# An antibody Fv against the charged surface of a CsbD family protein

A surface rich in charged side chains poses a problem of exchange. Its groups are already well solvated, and a binder that displaces their water must offer something in return. The site considered here, on a bacterial CsbD family protein, was largely helical, with glutamate, aspartate, arginine and lysine set among a few aromatic and aliphatic residues.

Target sequence: MNWDQIKGSWKQMQGEAKKRWGKLTDDEVTQLEGNRDKLVGSVQEKYGIAREQAEREVDEWAADRG

Starting Fv: VH: QVQLVQSGAEVKKPGASVKVSCKASGYLFDLYIMNWMRQAPGQGLEWMGWIVIKEDLAKYADKFQGRVTFTLDTSISTAYMELSRLRSDDTAVYYCARLINPGNQPNYWGQGTLVTVSS VL: DVVMTQSPLSLPVTLGQPASISCRSSQSLLDSNGNTLLHWYLQKPGQSPQLLIYKVSNRFSGVPDRFSGSGSGTDFTLKISRVEAEDVGVYYCMQNLQVPYTFGQGTKLEIK

Modelled complex:
Amino acid sequence: MNWDQIKGSWKQMQGEAKKRWGKLTDDEVTQLEGNRDKLVGSVQEKYGIAREQAEREVDEWAADRG
Amino acid sequence: QVQLVQSGAEVKKPGASVKVSCKASGYLFDLYIMNWMRQAPGQGLEWMGWIVIKEDLAKYADKFQGRVTFTLDTSISTAYMELSRLRSDDTAVYYCARLINPGNQPNYWGQGTLVTVSS
Amino acid sequence: DVVMTQSPLSLPVTLGQPASISCRSSQSLLDSNGNTLLHWYLQKPGQSPQLLIYKVSNRFSGVPDRFSGSGSGTDFTLKISRVEAEDVGVYYCMQNLQVPYTFGQGTKLEIK
Repeated sequence: MNWDQIKGSWKQMQGEAKKRWGKLTDDEVTQLEGNRDKLVGSVQEKYGIAREQAEREVDEWAADRG
Repeated sequence: QVQLVQSGAEVKKPGASVKVSCKASGYLFDLYIMNWMRQAPGQGLEWMGWIVIKEDLAKYADKFQGRVTFTLDTSISTAYMELSRLRSDDTAVYYCARLINPGNQPNYWGQGTLVTVSS
Repeated sequence: DVVMTQSPLSLPVTLGQPASISCRSSQSLLDSNGNTLLHWYLQKPGQSPQLLIYKVSNRFSGVPDRFSGSGSGTDFTLKISRVEAEDVGVYYCMQNLQVPYTFGQGTKLEIK
């Protein structure tokens, strides 16, 4: 899926995101509202990784949504 | 960048065991699945099984059930494949390959580890 | 087990010319989500396999657009529009709908 599609279906996608990034809380995932940059920032912060790595993790996950 | 670096080549006698390591970098190791494949000289690719890293849960191809064990050391982002009671027809290059989910495809492979079993 | 059958097994090609590789599965590779789990790999001489095309027609990151995949049901095709020297190697189709995951026999592409 592209990010416009993910944003538009964020209620349906939240469960998948929570399963993928278990360090994010339910409230944190809800507040992301399908925003790519917010999700990248949250993964970066919670997993202590460089932004480039967090972008790859998030974009690879998004590409797998179908 | 995603990288899988495997341990070096091994020469073994029939009846011995071998343990191949696969060290991952550039991604969140625990969130993925590790596949193991092998390729006998001049032959095609054969799937040996996978391990779901988060769950420490392995699935083995029936052909290898009882001889292969997949293990992990998540503190160093490393997966291991151990094959026991080696035979000459176990001579092959062994590969680890990263998989996102069971419904996806292995997308990055290690460089391979040649295991030679000779009498 | 799902049997994957490739043809041809040997493919000599003149540089700059197109190439086509066929793969047939012994059963449908369609999953419950509507995805067809057929993938293509290239193993260059002395290297590990590398992903080219996933789910029939999607190019993996960094794969040149001269590579394309097509097909449906049980019949699939990998095409190279203009073969370059770096394309030499063995091409494998692979299914991962069912364990054990299975590969075609390989197609060896050579420059003649």

All structures and effects on binding were a prediction model's presumably reasonable guesses, and none was measured. Numbering runs sequentially along each chain and follows no antibody convention.

In the starting model, the heavy chain supplied the contacts. Its CDR-H1 met target Arg20, Tyr47, Ile49, Arg56, Glu57 and Glu60, its CDR-H2 reached the backbone of target Lys19, and its CDR-H3 faced target Glu60 and Asp64. Each step made one change to the working design, the best variant up to that point, and was judged against it.

## The leucines of CDR-H1

In the first step, the predicted effect of lysine in place of heavy Leu28 was a large reduction in binding. The leucine had rested against target Tyr47, Ile49 and Glu57, with a hydrogen bond from its backbone to that glutamate. The variant could not be placed reliably on the target. Although a carboxylate lay nearby, the side chain's surroundings were probably too nonpolar for an ammonium group, and leucine was kept.

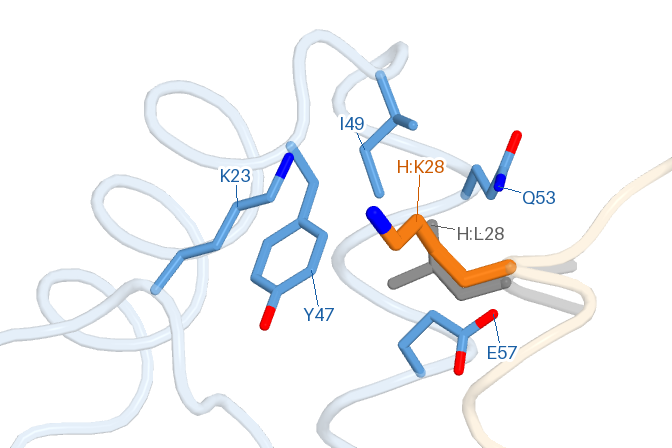
Lysine (orange) in place of heavy Leu28 (gray), laid onto the earlier design's pose, with target Lys23, Tyr47, Ile49, Gln53 and Glu57 in blue. These views use one predicted model apiece and draw its polar contacts as dashes; the description keeps to bonds found in a majority of the models.

For the variant with tyrosine in place of heavy Leu31, computed affinity fell steeply. Leu31 had hydrogen-bonded to target Arg20 through its backbone, which tyrosine could in principle also do, yet no dependable complex emerged. The contacts did not explain the loss, though the larger, rigid ring may have been hard to accommodate. Leu31 stayed.

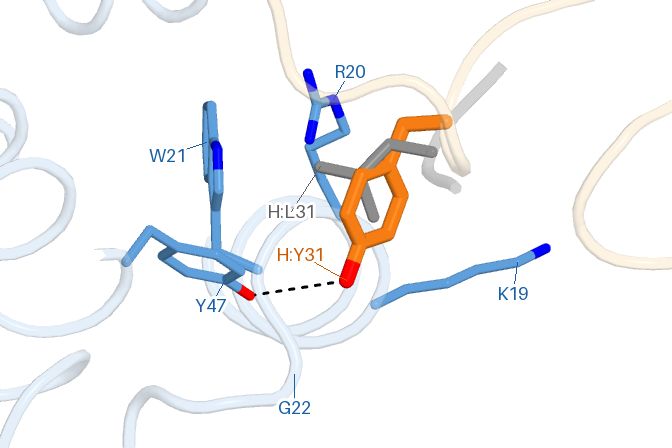
Tyrosine in place of heavy Leu31, with target Lys19, Arg20, Trp21 and Tyr47.

## CDR-H3 opposite target Glu60 and Asp64

There was reason to expect that aspartate in place of heavy Asn107 made binding weaker. The asparagine had formed a hydrogen bond with target Glu60, whereas the variant's position on the target was uncertain. Aspartate has nearly the same shape but exchanges a hydrogen-bond donor for a negative charge, which presumably repelled the glutamate. The change was dropped.

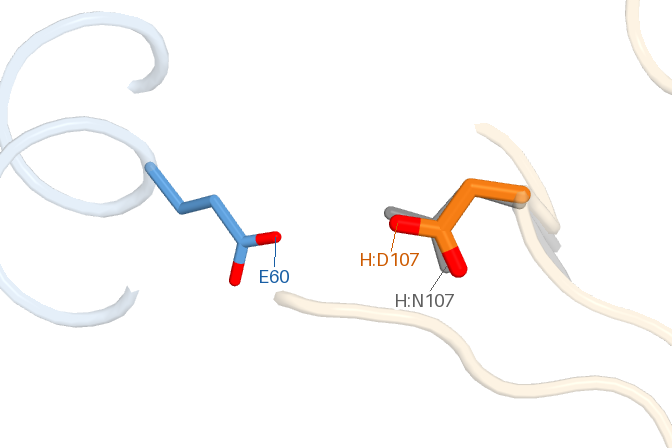
Aspartate in place of heavy Asn107, with target Glu60.

The modelled effect of aspartate in place of heavy Asn104 was a reduction in binding. This amide had been hydrogen-bonded to target Asp64, and its replacement left no convincing bound arrangement. The likely cost was again that of bringing two carboxylates together, and the starting Fv remained the working design.

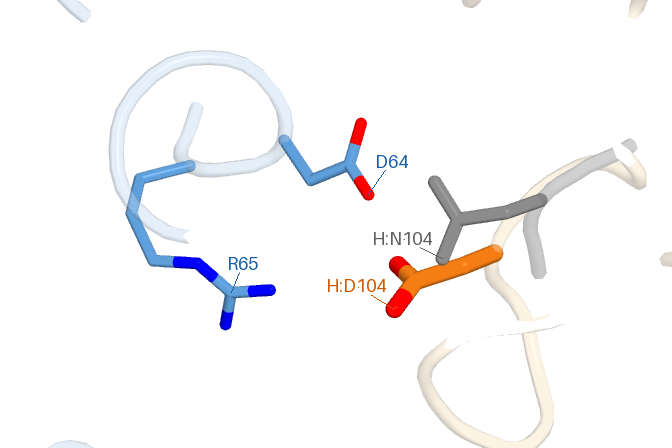
Aspartate in place of heavy Asn104, with target Asp64 and Arg65.

With arginine in place of heavy Asn104, predicted affinity rose. Where asparagine had offered a hydrogen bond, arginine formed a salt bridge with target Asp64, lay against it and hydrogen-bonded to its backbone. Heavy Ile100 also gained packing against target Arg20. Taken with the aspartate variant, this suggested that the position rewarded complementary charge, perhaps helped by longer reach. Arg104 entered the working design.

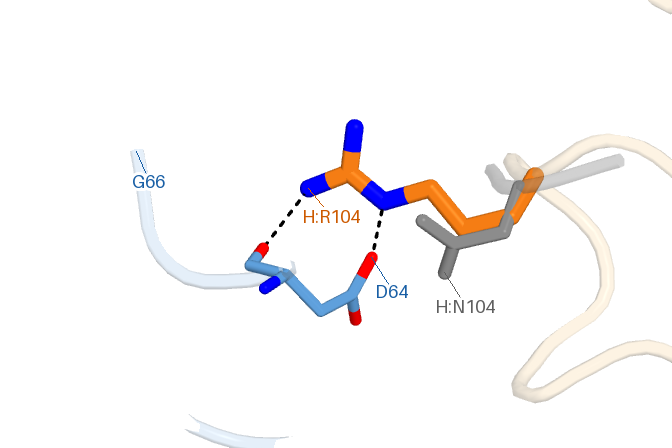
Arginine in place of heavy Asn104, with target Asp64 and Gly66.

## Around the target's glutamates

Aspartate in place of heavy Arg98 was expected to make binding much weaker. Arg98, at the base of CDR-H3, had formed a salt bridge with target Glu60. Reversing its charge removed that pairing and probably added repulsion, and the model found no trustworthy fit. Arginine was retained.

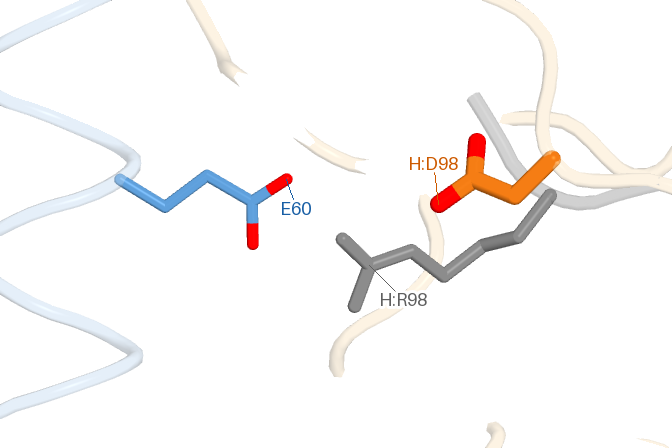
Aspartate in place of heavy Arg98, superimposed on the earlier pose, with target Glu60.

The computed effect of arginine in place of heavy Tyr27, in CDR-H1, was a large loss of binding. The tyrosine had only grazed target Gln53 and Glu57, too little contact to explain why the variant lacked a well-defined binding mode. One possibility was that the ring supported the shape of the loop carrying heavy Leu28. The change was set aside.

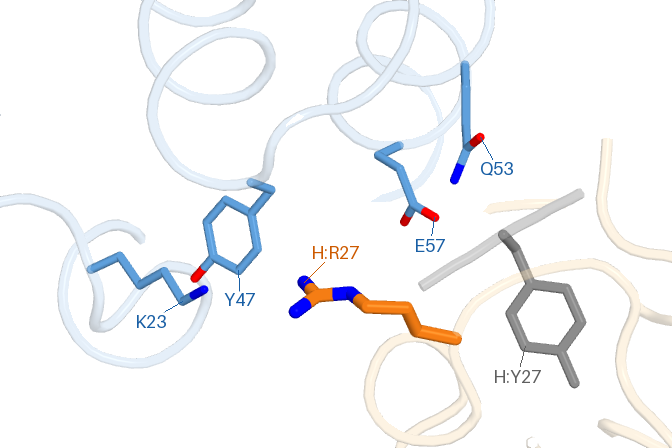
Arginine in place of heavy Tyr27, laid onto the earlier pose, with target Lys23, Tyr47, Gln53 and Glu57.

For leucine in place of heavy Arg98, modelled affinity fell far below that of the working design. Leucine carries no charge to repel target Glu60, but neither can it form the salt bridge, and the complex became uncertain. Repulsion alone therefore seemed insufficient to account for this position's sensitivity. Arg98 stayed.

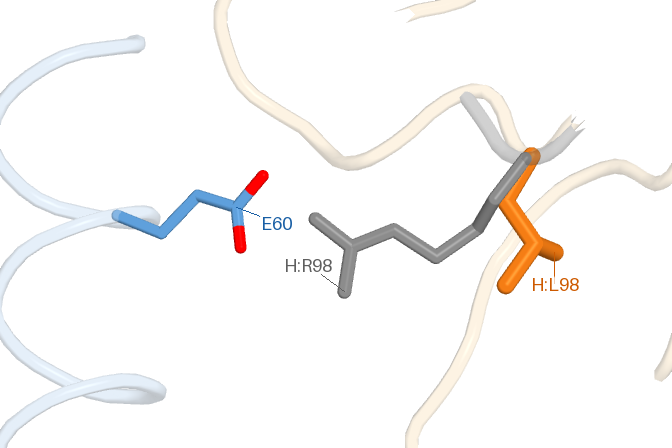
Leucine in place of heavy Arg98, overlaid on the earlier pose, with target Glu60.

There was reason to expect much weaker binding with tyrosine in place of heavy Arg98. A phenolic hydroxyl can donate a hydrogen bond to a carboxylate such as target Glu60, but this variant also had no reliable placement and was discarded. Size and a neutral donor apparently could not stand in for the guanidinium group.

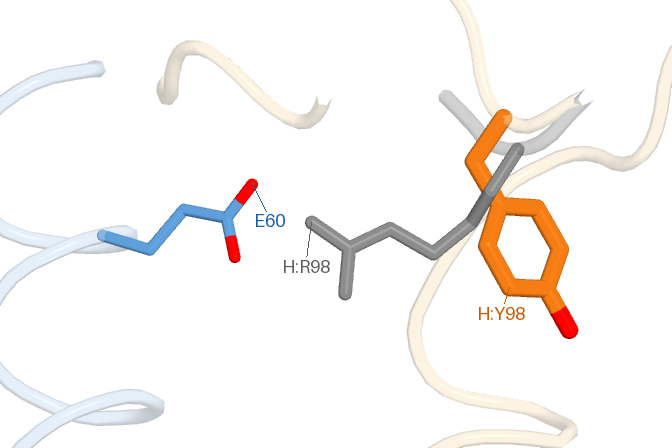
Tyrosine in place of heavy Arg98, laid onto the earlier pose, with target Glu60.

## From target Lys19 and Arg20 to the acidic helix

The predicted effect of glutamate in place of heavy Lys54, in CDR-H2, was a reduction in binding. The lysine had hydrogen-bonded to the backbone of target Lys19 in the starting model, but in the working design it merely brushed Lys19 and Arg20. Glutamate made no persistent contact with the target, so the opposite charges yielded no salt bridge. These sparse contacts left the loss unexplained, and lysine was kept.

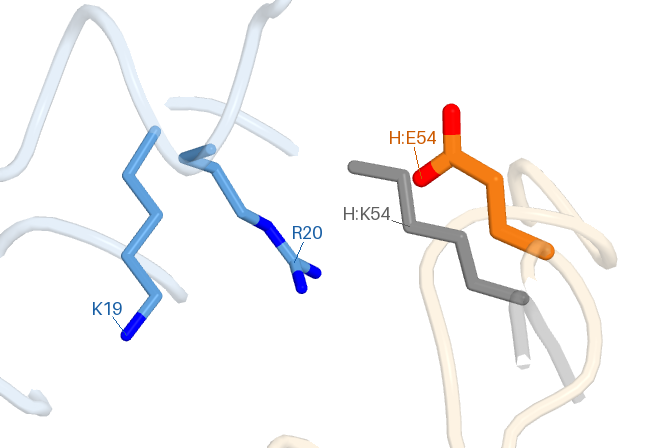
Glutamate in place of heavy Lys54, with target Lys19 and Arg20.

With tyrosine in place of heavy Ile100, computed affinity rose sharply. Both side chains lay against the same target residues, Arg20, Glu60 and Asp64, so no new partner accounted for the gain. The broad ring may have filled the space between them better than branched isoleucine, resting on their methylene groups while its hydroxyl suited the polar surroundings. Tyr100 joined Arg104 in the working design.

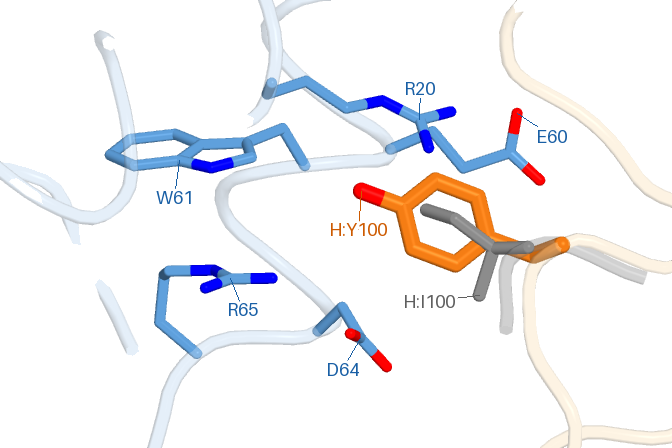
Tyrosine in place of heavy Ile100, with target Arg20, Glu60, Trp61, Asp64 and Arg65.

Arginine in place of heavy Tyr32 was expected to weaken binding greatly. The tyrosine had hydrogen-bonded to target Glu57 and Glu60 while leaning on Glu57, and the variant gave no credible complex. Arginine can pair with glutamates, but it may have lacked the geometry of the rigid phenol or brought a positive charge too near target Arg20. Tyr32 was retained.

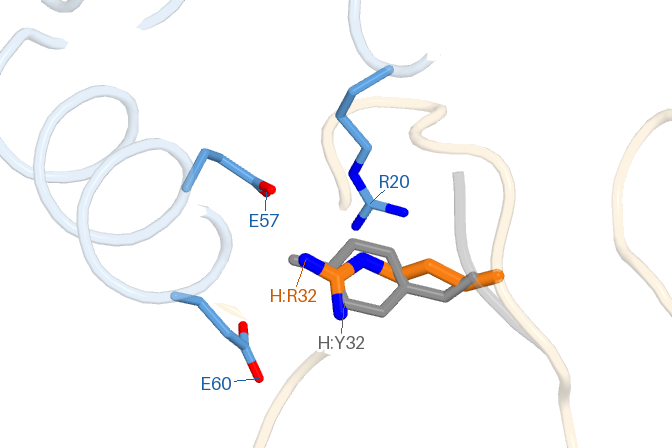
Arginine in place of heavy Tyr32, superimposed on the earlier pose, with target Arg20, Glu57 and Glu60.

The modelled effect of glycine in place of heavy Arg98 was a large reduction in binding. With no side chain to pair with target Glu60, the Fv could not be positioned with confidence. Glycine may also have loosened the loop, but the simplest explanation common to all four replacements was the missing salt bridge. The working design kept its arginine.

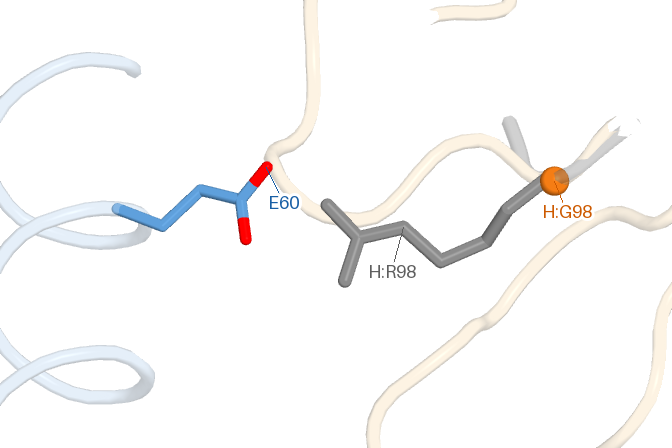
Glycine in place of heavy Arg98, overlaid on the earlier pose, with target Glu60.

## Neighbouring positions within CDR-H3 and CDR-H1

For isoleucine in place of heavy Leu99, predicted affinity rose. Neither residue held a lasting contact with the target, but their neighbours' contacts changed. Heavy Tyr100 and Asn101 each gained a hydrogen bond to target Arg20, while Asn101 gave up one to target Asp64. Branching closer to the backbone plausibly adjusted the loop so that it engaged Arg20 better. Ile99 was carried forward with Tyr100 and Arg104.

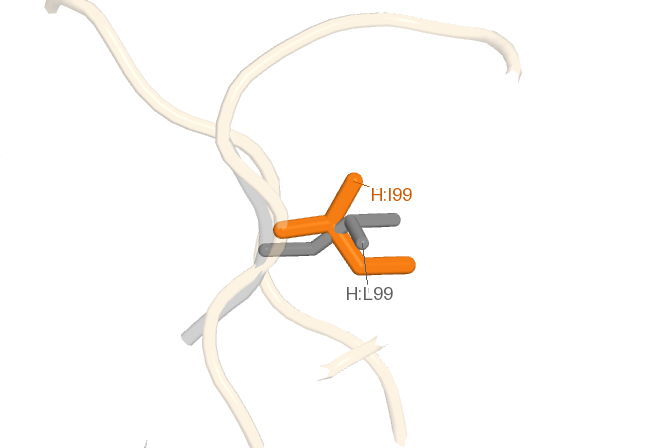
Isoleucine in place of heavy Leu99, with no target residue near enough to be drawn.

There was reason to expect that lysine in place of heavy Tyr100 made binding much weaker. Tyrosine by then combined its hydrogen bond to target Arg20 with packing against Arg20, Glu60 and Asp64, whereas the lysine variant had no dependable bound structure. A slender cation probably offered less packing surface than tyrosine or isoleucine, and Arg20 may have offset any attraction to the acids. Tyr100 stayed.

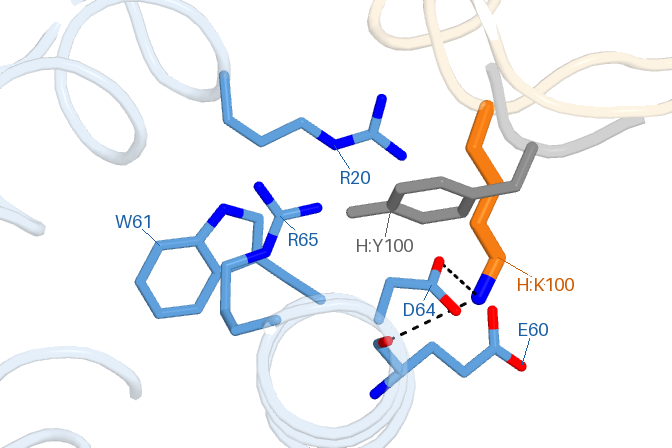
Lysine in place of heavy Tyr100, with target Arg20, Glu60, Trp61, Asp64 and Arg65.

The computed effect of valine in place of heavy Leu28 was a large reduction in binding. Valine preserved both the backbone hydrogen bond and the packing with target Glu57, but lost Tyr47 and Ile49. The Fv shifted on the target, and heavy Leu31 no longer rested against target Arg20. Together with the lysine variant, this implied that position 28 needed sufficient reach as well as nonpolar character. Leucine was kept.

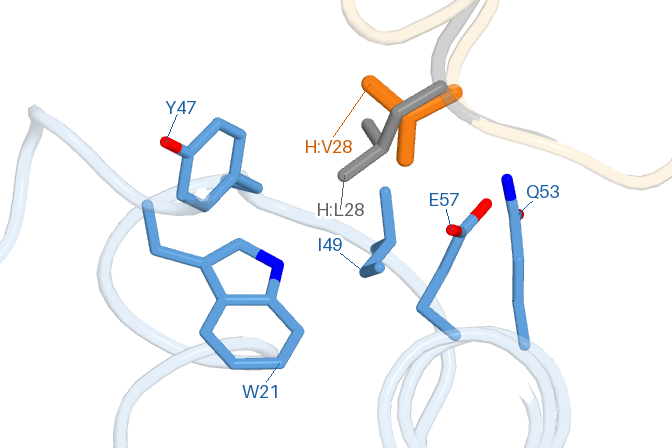
Valine in place of heavy Leu28, with target Trp21, Tyr47, Ile49, Gln53 and Glu57.

With tryptophan in place of heavy Tyr27, modelled affinity stayed about level. Like tyrosine, it made only glancing contact with target Gln53 and Glu57, and a new backbone hydrogen bond from heavy Tyr100 to target Arg20 brought no evident advantage. The contrast with arginine was consistent with a structural role for an aromatic ring here. The working design retained Tyr27.

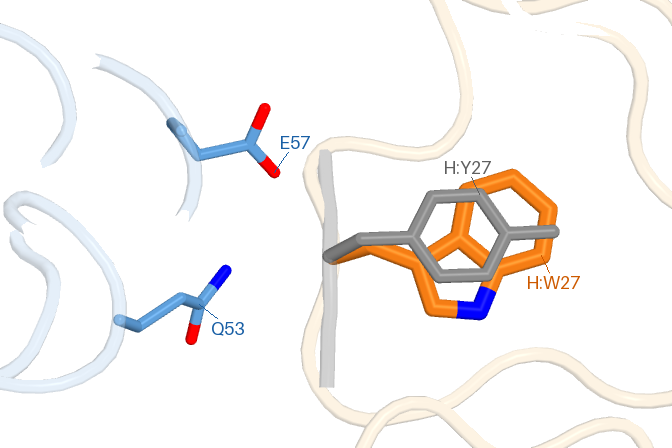
Tryptophan in place of heavy Tyr27, with target Gln53 and Glu57.

Threonine in place of heavy Asn101 was expected to make binding neither appreciably stronger nor weaker. The asparagine's hydrogen bond to target Arg20 disappeared, and threonine only skimmed Arg20 and Asp64. That bond seemingly contributed little, perhaps because water could replace it. The change was not adopted.

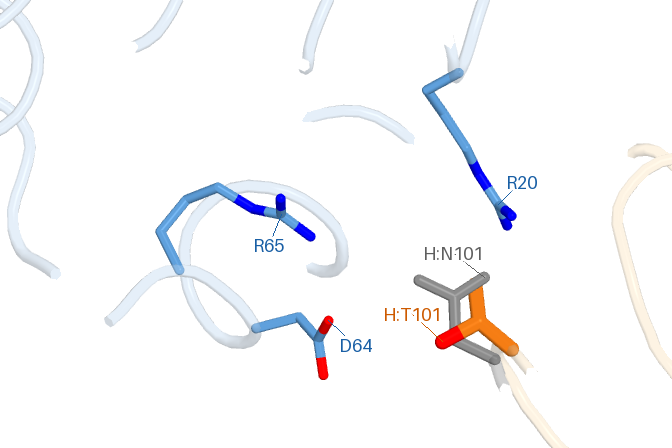
Threonine in place of heavy Asn101, with target Arg20, Asp64 and Arg65.

## The interface as a whole

The best design of the series differed from the start at heavy Ile99, Tyr100 and Arg104, all in CDR-H3. It was predicted to bind far better than the starting Fv, and its interface was modelled with confidence.

Final Fv: VH: QVQLVQSGAEVKKPGASVKVSCKASGYLFDLYIMNWMRQAPGQGLEWMGWIVIKEDLAKYADKFQGRVTFTLDTSISTAYMELSRLRSDDTAVYYCARIYNPGRQPNYWGQGTLVTVSS VL: DVVMTQSPLSLPVTLGQPASISCRSSQSLLDSNGNTLLHWYLQKPGQSPQLLIYKVSNRFSGVPDRFSGSGSGTDFTLKISRVEAEDVGVYYCMQNLQVPYTFGQGTKLEIK

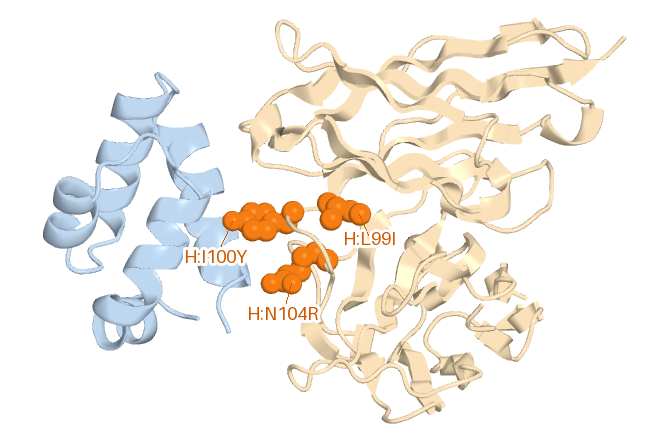
The whole final complex, with the target in pale blue, the Fv in pale orange and the side chains that differ from the start as orange spheres.

Along the target's acidic helix, the predictions favored precisely placed cations and hydrogen-bond donors: heavy Arg98 and Asn107 for target Glu60, heavy Arg104 for target Asp64, and heavy Tyr32 for target Glu57 and Glu60. For packing, they favored leucine at heavy position 28, long enough to reach target Tyr47 and Ile49, and tyrosine at heavy position 100, between target Arg20 and the acids. Backbone hydrogen bonds from heavy Gly26, Leu28 and Leu31 engaged target Arg56, Glu57 and Arg20, respectively. Among supporting heavy-chain positions, the predictions preferred isoleucine at 99 and an aromatic ring at 27, while 101 accepted asparagine or threonine.

They disfavored acids at heavy positions 54, 98, 104 and 107, every tested replacement of heavy Arg98, the shorter valine at 28 and the bulkier tyrosine at 31. Positive charge was no general remedy, since it sharply lowered predicted binding at heavy positions 27, 28, 32 and 100. An added cation was favored only where it met a target carboxylate without displacing an aromatic or aliphatic side chain.